Reading a minibinder interface one swap at a time

The starting design is a 69-residue helical minibinder that finds no well-defined position on its target, an ArnR1-like winged helix-turn-helix domain-containing protein from Methanosarcinaceae. All the complexes described here are computer models, so both the structures and the binding outcomes are predicted rather than measured.

Target sequence: MNELVGFVNGNSVRQKVLSLLSSKGEMEGKRISKTLRVVYPTIAKTLEELEEKELITKKEDVYFLTETGIKVEKMVQQI

Starting binder sequence: SNNPADARFRMLRKYYYEAVRRIKAARARGGGGPDAEEIEDNEDMMDIALAQLTPAQQAELRAYARRVL

This is the structural model for those sequences.
């Protein structure tokens, strides 16, 4: 848990992606890029990293938080 | 230079140039169907990249786009 919080806190784009998905529930990768105003290759890499940590998952390029991702996002918000 | 601001500019310039080249190629294919979506996506990426740059850096990238497109 603390390791995952540190991972997210180490990068503002990771924080913004988790916060956005927490707020919106689910979103396509290209729409995340447009909404956050971050170039898509950076968003794509961030999504891969978050998925590798099992903080998010996807179905047909639509991303949403896992149970762990929800818990971590709430903890990051409290900092 | 190794400073983070220079590295970030080089990264954004790379993606901007790639987006411009993809738009040019998509237009050469006729610009319809999936190519129209590709053009729109790459135009959005160009705008996103420019928003993160200084006016001087924007001018450099816009000059490239004018030469290519």
């Amino acid at each position: 848990m603390n390791e995952l919080v540190g991972f997210v806190n180490g990068n503002s784009v990771r924080q913004k992606v988790l916060s956005l998905l927490s707020s919106k529930g689910e979103m396509e990768g290209k729409r995340i890029s447009k909404t956050l105003r971050v170039v898509y290759p950076t968003i794509a890499k961030t999504l891969e990293e978050l998925e590798e940590k099992e903080l998010i998952t996807k179905k047909e390029d639509v991303y949403f938080l896992t149970e762990t991702g929800i818990k971590v996002e709430k903890m990051v918000q409290q900092i | 230079s190794n400073n983070p601001a220079d590295a970030r500019f080089r990264m954004l310039r790379k993606y901007y140039y790639e987006a411009v080249r993809r738009i040019k190629a998509a237009r050469a294919r006729g610009g319809g169907g999936p190519d129209a979506e590709e053009i729109e996506d790459n135009e959005d990426m160009m705008d996103i990249a420019l928003a993160q740059l200084t006016p001087a850096q924007q001018a450099e990238l816009r000059a490239y786009a004018r030469r290519v497109l």

Each round makes one swap in the parent sequence, meaning the best binder so far. A swap is carried forward only if it improves on that parent.

Round 1 makes A19V in the binder's first helix. With no settled pose, Ala19 has no contacts to describe. Predicted affinity increases greatly, and the variant becomes the parent sequence. Val19 makes no consistent contact with the target, so direct interactions do not explain the gain. The larger hydrophobic side chain may help the binder's own helices pack together.

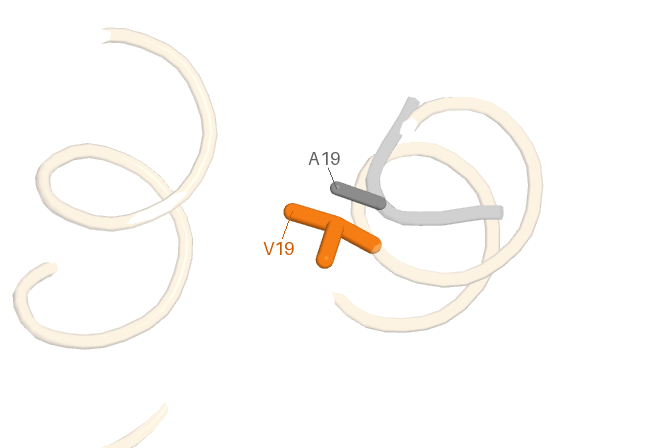
The A19V swap, with the old side chain gray and the new one orange; target residues, blue in close-ups, are too distant to appear here. Here and below, any dashes link polar atoms that lie close in one sampled model; the text follows the consensus of the predictions, so the two can differ.

Round 2 tries Y15H, also in the first helix, where Tyr15 rests against the target's Val39 and Pro41. Predicted binding is sharply reduced. His15 keeps only the Pro41 contact, while the binder's Met11 and Met45 pick up the target's Pro41 and Lys30, respectively. A smaller, more polar ring probably covers this nonpolar patch poorly, and the added contacts do not compensate.

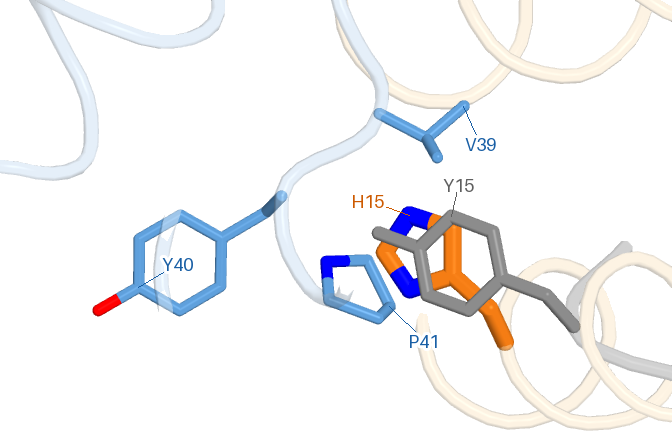
Y15H beside the target's Val39, Tyr40 and Pro41.

Round 3 moves to the second helix with I48Q. Ile48 lies against a target loop, touching Arg37, Val38 and Val39. The variant underperforms badly in silico and can no longer be placed reliably. Glutamine's amide is costly to bury without hydrogen-bond partners, so the likely loss is a hydrophobic anchor.

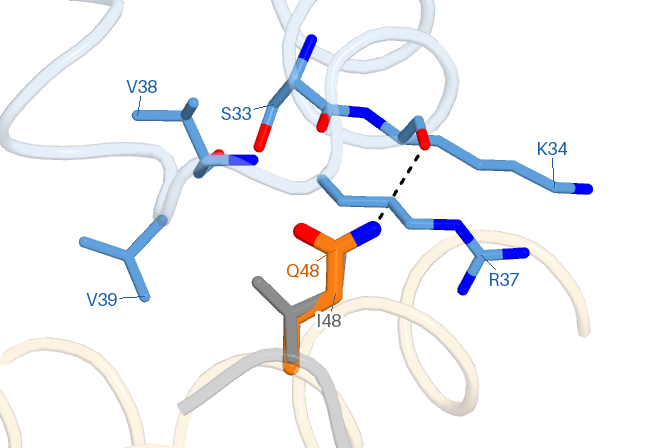
I48Q with the target's Ser33, Lys34, Arg37, Val38 and Val39.

In round 4, Y15I puts a branched aliphatic side chain in place of the ring that covers the target's Val39 and Pro41. This design is expected to be a weaker binder. Ile15 still touches both residues, which may be why it costs less than histidine. Hydrophobicity alone seems insufficient, and tyrosine's broad face probably fits the patch better.

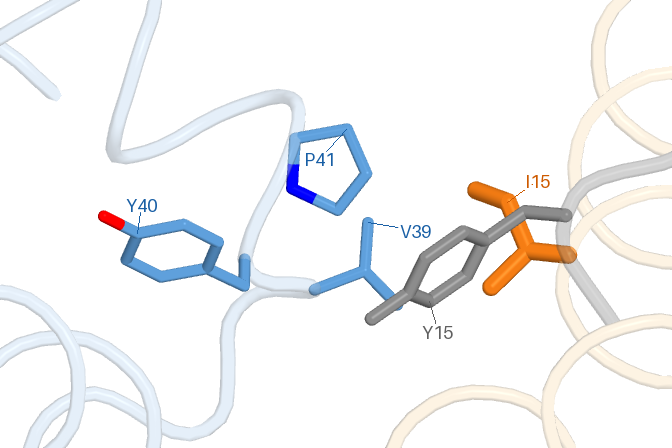
Y15I beside the target's Val39, Tyr40 and Pro41.

Round 5 tests E37L in the second helix, where the binder's Glu37 forms a salt bridge, a close pairing of opposite charges, with the target's Lys30. Predicted affinity decreases. Leu37 finds no lasting partner, although the binder's Met45 gains contact with the target's Lys34. Losing an acid beside this positively charged surface is the probable cause.

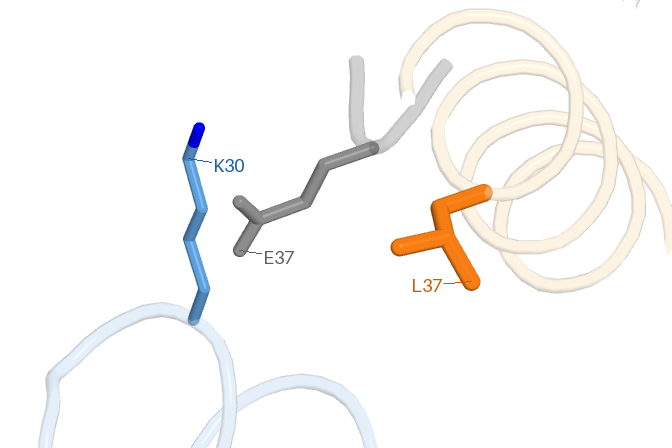
E37L and the target's Lys30.

One helical turn along, round 6 makes D41A. The binder's Asp41 forms salt bridges with both Lys30 and Lys34 of the target. The swap is predicted to destabilize the complex severely, and no dependable pose remains. Alanine suits a helix but carries no charge, which suggests that the aspartate's pairings help position the binder.

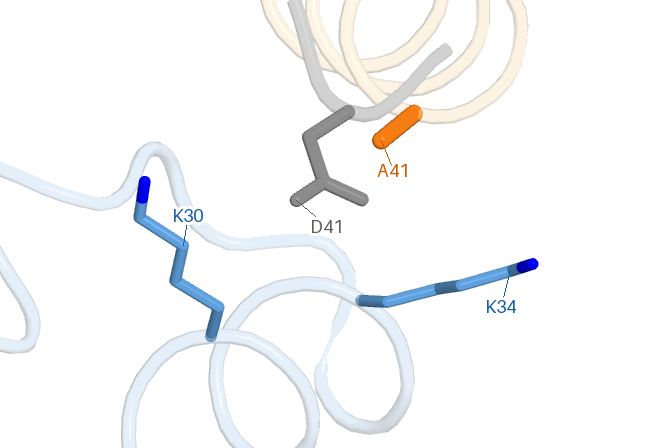
D41A with the target's Lys30 and Lys34.

Round 7 introduces D47N at a second-helix aspartate that only grazes the target's Arg37. Predicted binding is reduced. Asn47 has no persistent target contact, and the binder's Asp44 stops packing against the target's Lys34. Because asparagine has nearly the shape of aspartate, the result points to charge, which can attract a basic surface even without a close salt bridge.

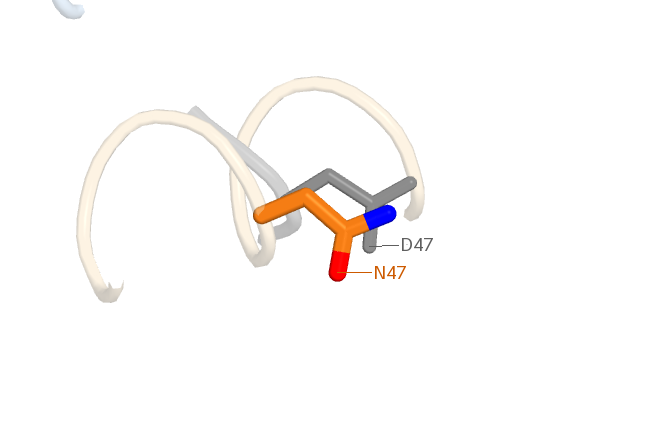
D47N, with no target residue near enough to draw.

Round 8 tries I48K, replacing the isoleucine that sits on the target's Arg37, Val38 and Val39. Predicted affinity decreases steeply, and the binder's placement becomes uncertain. Lysine would bring a positive charge to a largely nonpolar contact near the target's Lys34 and Arg37, plausibly adding repulsion to the burial problem suspected for glutamine.

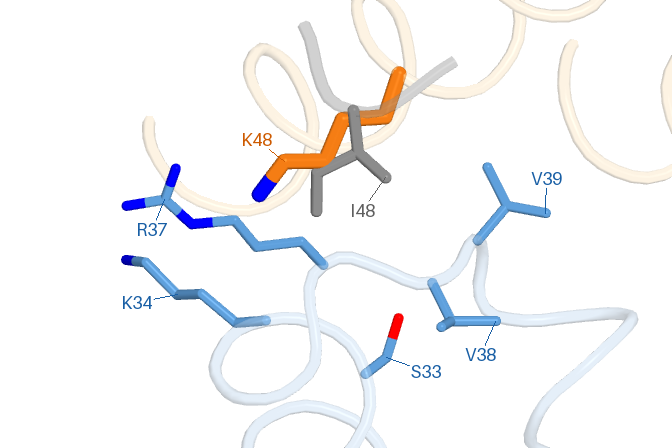
I48K with the target's Ser33, Lys34, Arg37, Val38 and Val39.

In round 9, M45G removes a second-helix side chain that leans on the target's Val39 and Tyr40. The result is expected to be a far weaker binder, and the model settles on no clear arrangement. Glycine cannot reach the loop and also tends to loosen helices. Either effect could contribute.

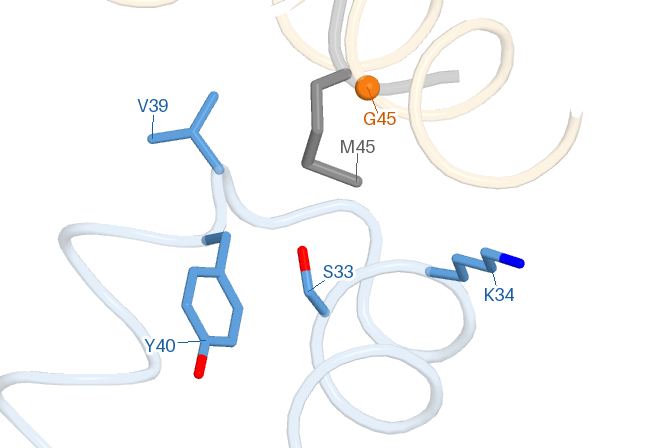
M45G with the target's Ser33, Lys34, Val39 and Tyr40.

Round 10 makes D41E, lengthening by one carbon the acid that bridges the target's Lys30 and Lys34. It underperforms the parent in silico. Glu41 merely brushes Lys30, and both salt bridges are gone. The charge is the same, so the position of the carboxylate appears to matter as well.

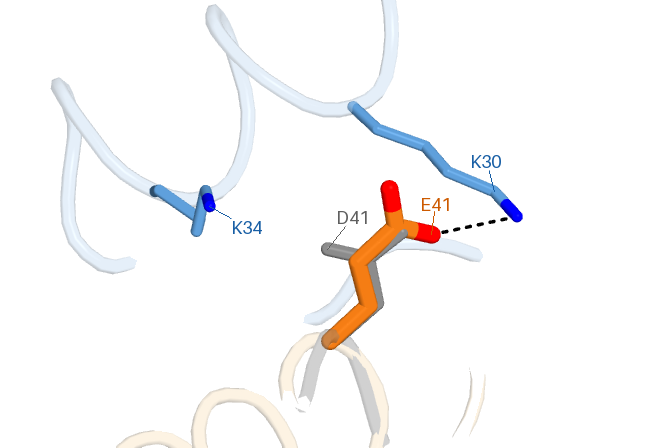
D41E with the target's Lys30 and Lys34.

Round 11 applies A51E to a parent that still carries only A19V. Ala51, in the second helix, has no regular contact with the target. Predicted binding is improved, and the swap joins the parent sequence. Glu51 forms a salt bridge with the target's Arg37, apparently supplying the length and charge to engage a residue that alanine could not reach.

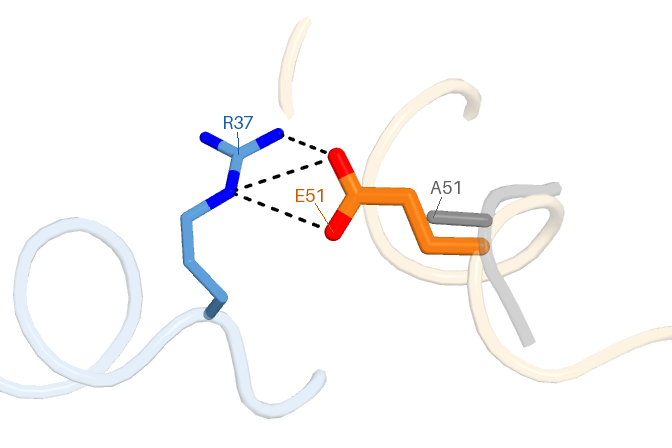
A51E and the target's Arg37.

Round 12 tests D41L on the new parent, whose Asp41 pairs with the target's Lys30 and Lys34. A large decrease in predicted affinity follows. Leu41 only skims the target's Arg31, and the effects spread. The binder's Met45 leaves the target's Val39 and Tyr40, its Tyr15 trades Val39 for Tyr40, and its Met11 meets the target's Pro41. The binder's Arg22 also ends up near the target's Lys30, another positive charge. Without the aspartate, the binder seems to slip into a poorer alignment.

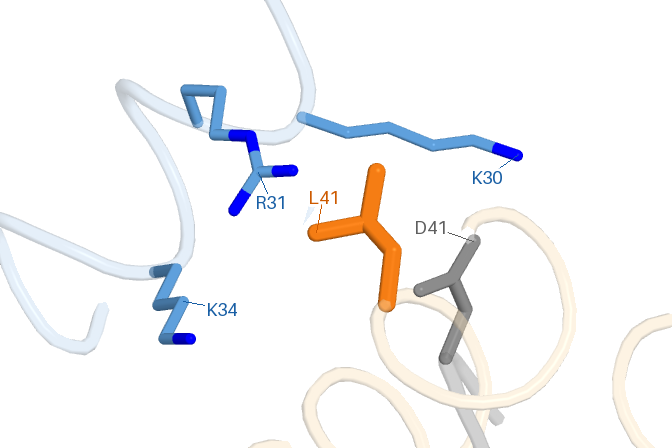
D41L with the target's Lys30, Arg31 and Lys34.

Round 13 makes M45Q, exchanging the methionine on the target's Val39 and Tyr40 for a polar side chain of similar length. The swap is predicted to stabilize the complex and is kept alongside A19V and A51E. Gln45 still lies against Tyr40 and now hydrogen-bonds to that residue's backbone and to the target's Ser33. These bonds likely outweigh the loss of its Val39 contact and of the salt bridge between the binder's Asp41 and the target's Lys34. An amide can pay for its burial when partners are within reach.

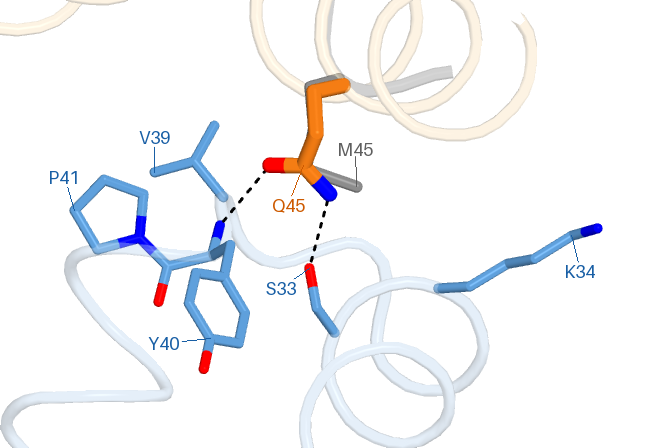
M45Q with the target's Ser33, Lys34, Val39, Tyr40 and Pro41.

Round 14 tries K14R in the first helix, where Lys14 makes no sustained target contact. Predicted binding is essentially unchanged, so the parent keeps lysine. Arg14 does not engage the target either, as one might expect when one positive residue replaces another outside the interface.

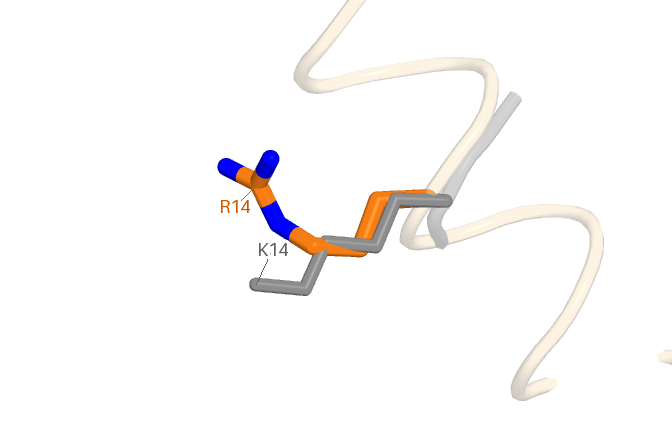
K14R, with no target residue close enough to show.

In round 15, Q45V replaces the glutamine that hydrogen-bonds to the target's Ser33 and Tyr40 backbone. The variant underperforms by a wide margin in silico and loses its defined pose. Valine's side chain cannot form those bonds, and it is probably too short to offer the packing that methionine once provided.

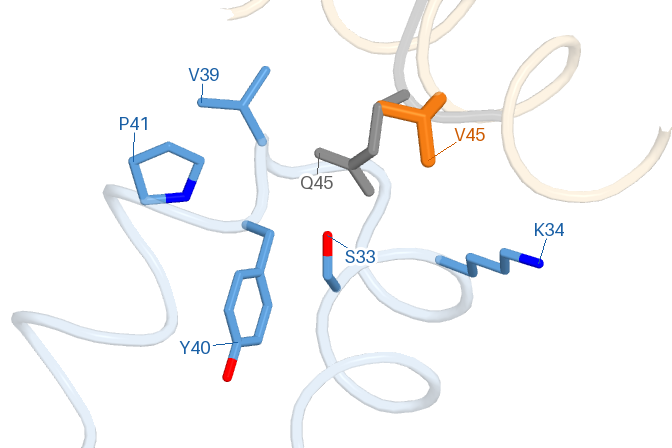
Q45V with the target's Ser33, Lys34, Val39, Tyr40 and Pro41.

Round 16 makes Q45I at the same glutamine, the partner of the target's Ser33 and Tyr40. Predicted binding is greatly reduced, again with no reliable placement. Lost hydrogen bonds are unlikely to be the whole story, since methionine held a pose without them. Isoleucine and valine both branch next to the backbone, whereas this site seems to need a long side chain with a slender base.

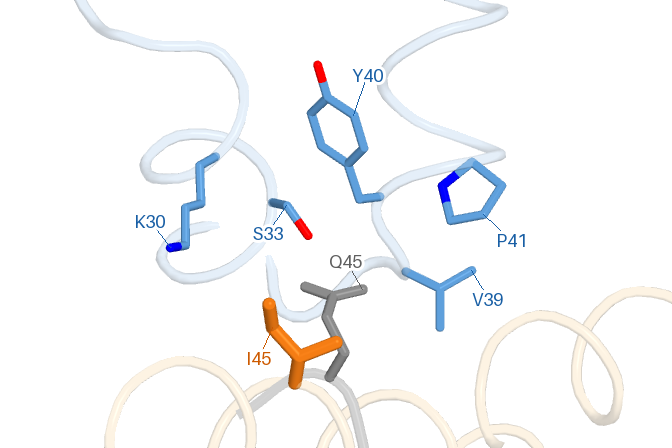
Q45I with the target's Lys30, Ser33, Val39, Tyr40 and Pro41.

Round 17 tests E51K, reversing the charge of the glutamate paired with the target's Arg37. Predicted affinity decreases. Lys51 sits close to that arginine, where the two presumably repel. The binder's Asp47 takes over a salt bridge with the arginine, which may soften the loss.

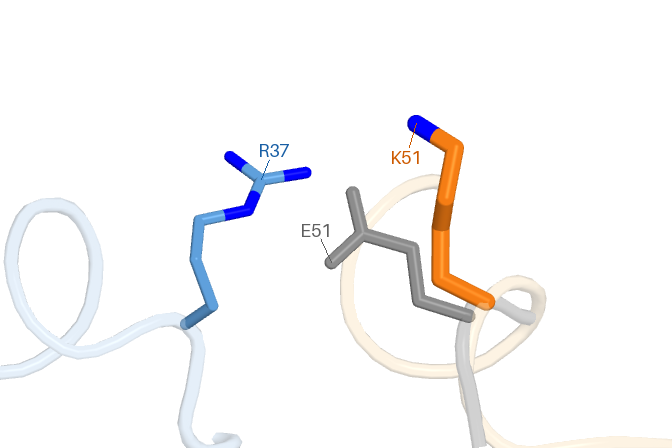
E51K and the target's Arg37.

Round 18 introduces A49S in the second helix, where Ala49 lightly touches the target's Val39. The variant performs about as well as the parent in silico and is not carried forward. Ser49 makes the same glancing contact, suggesting that a small hydroxyl fits here but adds little.

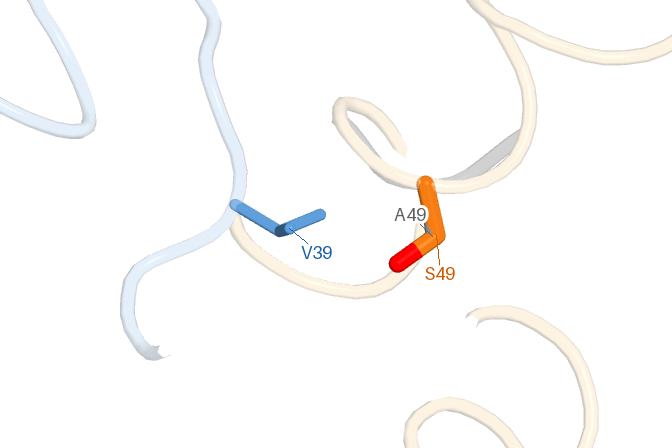
A49S and the target's Val39.

Round 19 makes A49M at that same alanine on the edge of the target's Val39. The design is expected to be a much weaker binder. Met49 now presses against Val39, but the binder's Tyr15 loses its hold on that valine. The longer side chain probably crowds out the tyrosine, gaining one contact at the price of a more valuable one.

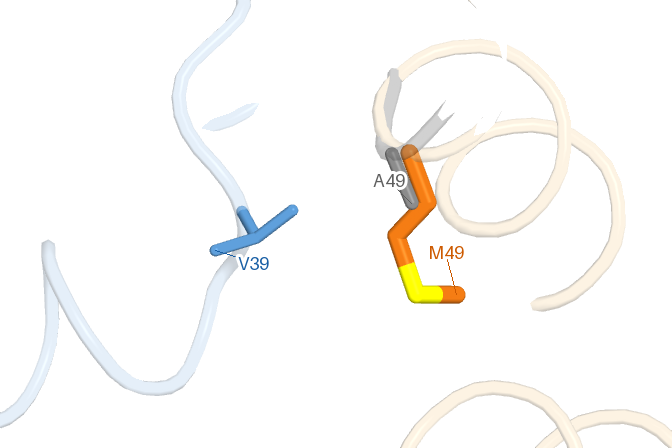
A49M and the target's Val39.

The best design overall is the parent established in round 13, carrying A19V, M45Q and A51E. Its predicted binding is far better than that of the starting design, and its interface is modeled with confidence.

Final binder sequence: SNNPADARFRMLRKYYYEVVRRIKAARARGGGGPDAEEIEDNEDQMDIALEQLTPAQQAELRAYARRVL

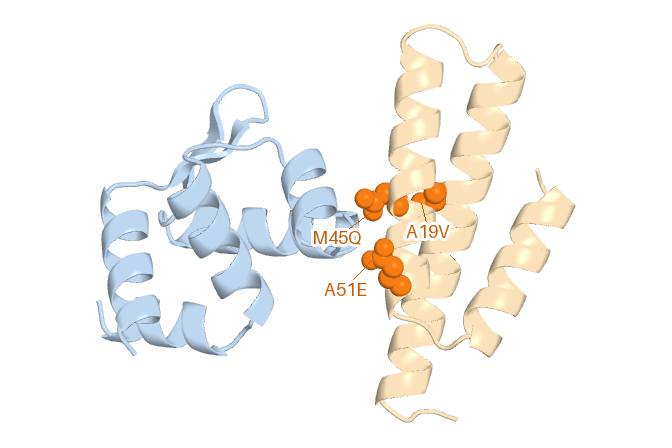
The final complex, with the target pale blue, the binder pale orange and the side chains changed by A19V, M45Q and A51E as orange spheres.

Against this target, the predictions favor a nonpolar center flanked by acids. At the center, the binder's Ile48 covers the target loop from Arg37 to Val39, its Leu12 meets Val39, and its Tyr15 spans the target's Val39 and Pro41. Position 48 does best with a hydrophobic side chain, and position 15 prefers tyrosine to histidine or isoleucine. Binder position 45 favors glutamine, which has the reach to hydrogen-bond with the target's Ser33 and Tyr40 backbone.

Around that center, the binder's Asp41, Asp44 and Glu51 pair with the target's Lys30, Lys34 and Arg37, respectively, and position 41 specifically prefers the shorter acid. The models also favor keeping the binder's Glu37 and Asp47, along with Val19, whose benefit appears indirect. They disfavor neutralizing or reversing the acids facing the target, polar or charged residues at binder position 48, glycine or side chains branched near the backbone at 45, and bulk at 49, where a small residue seems to leave room for Tyr15.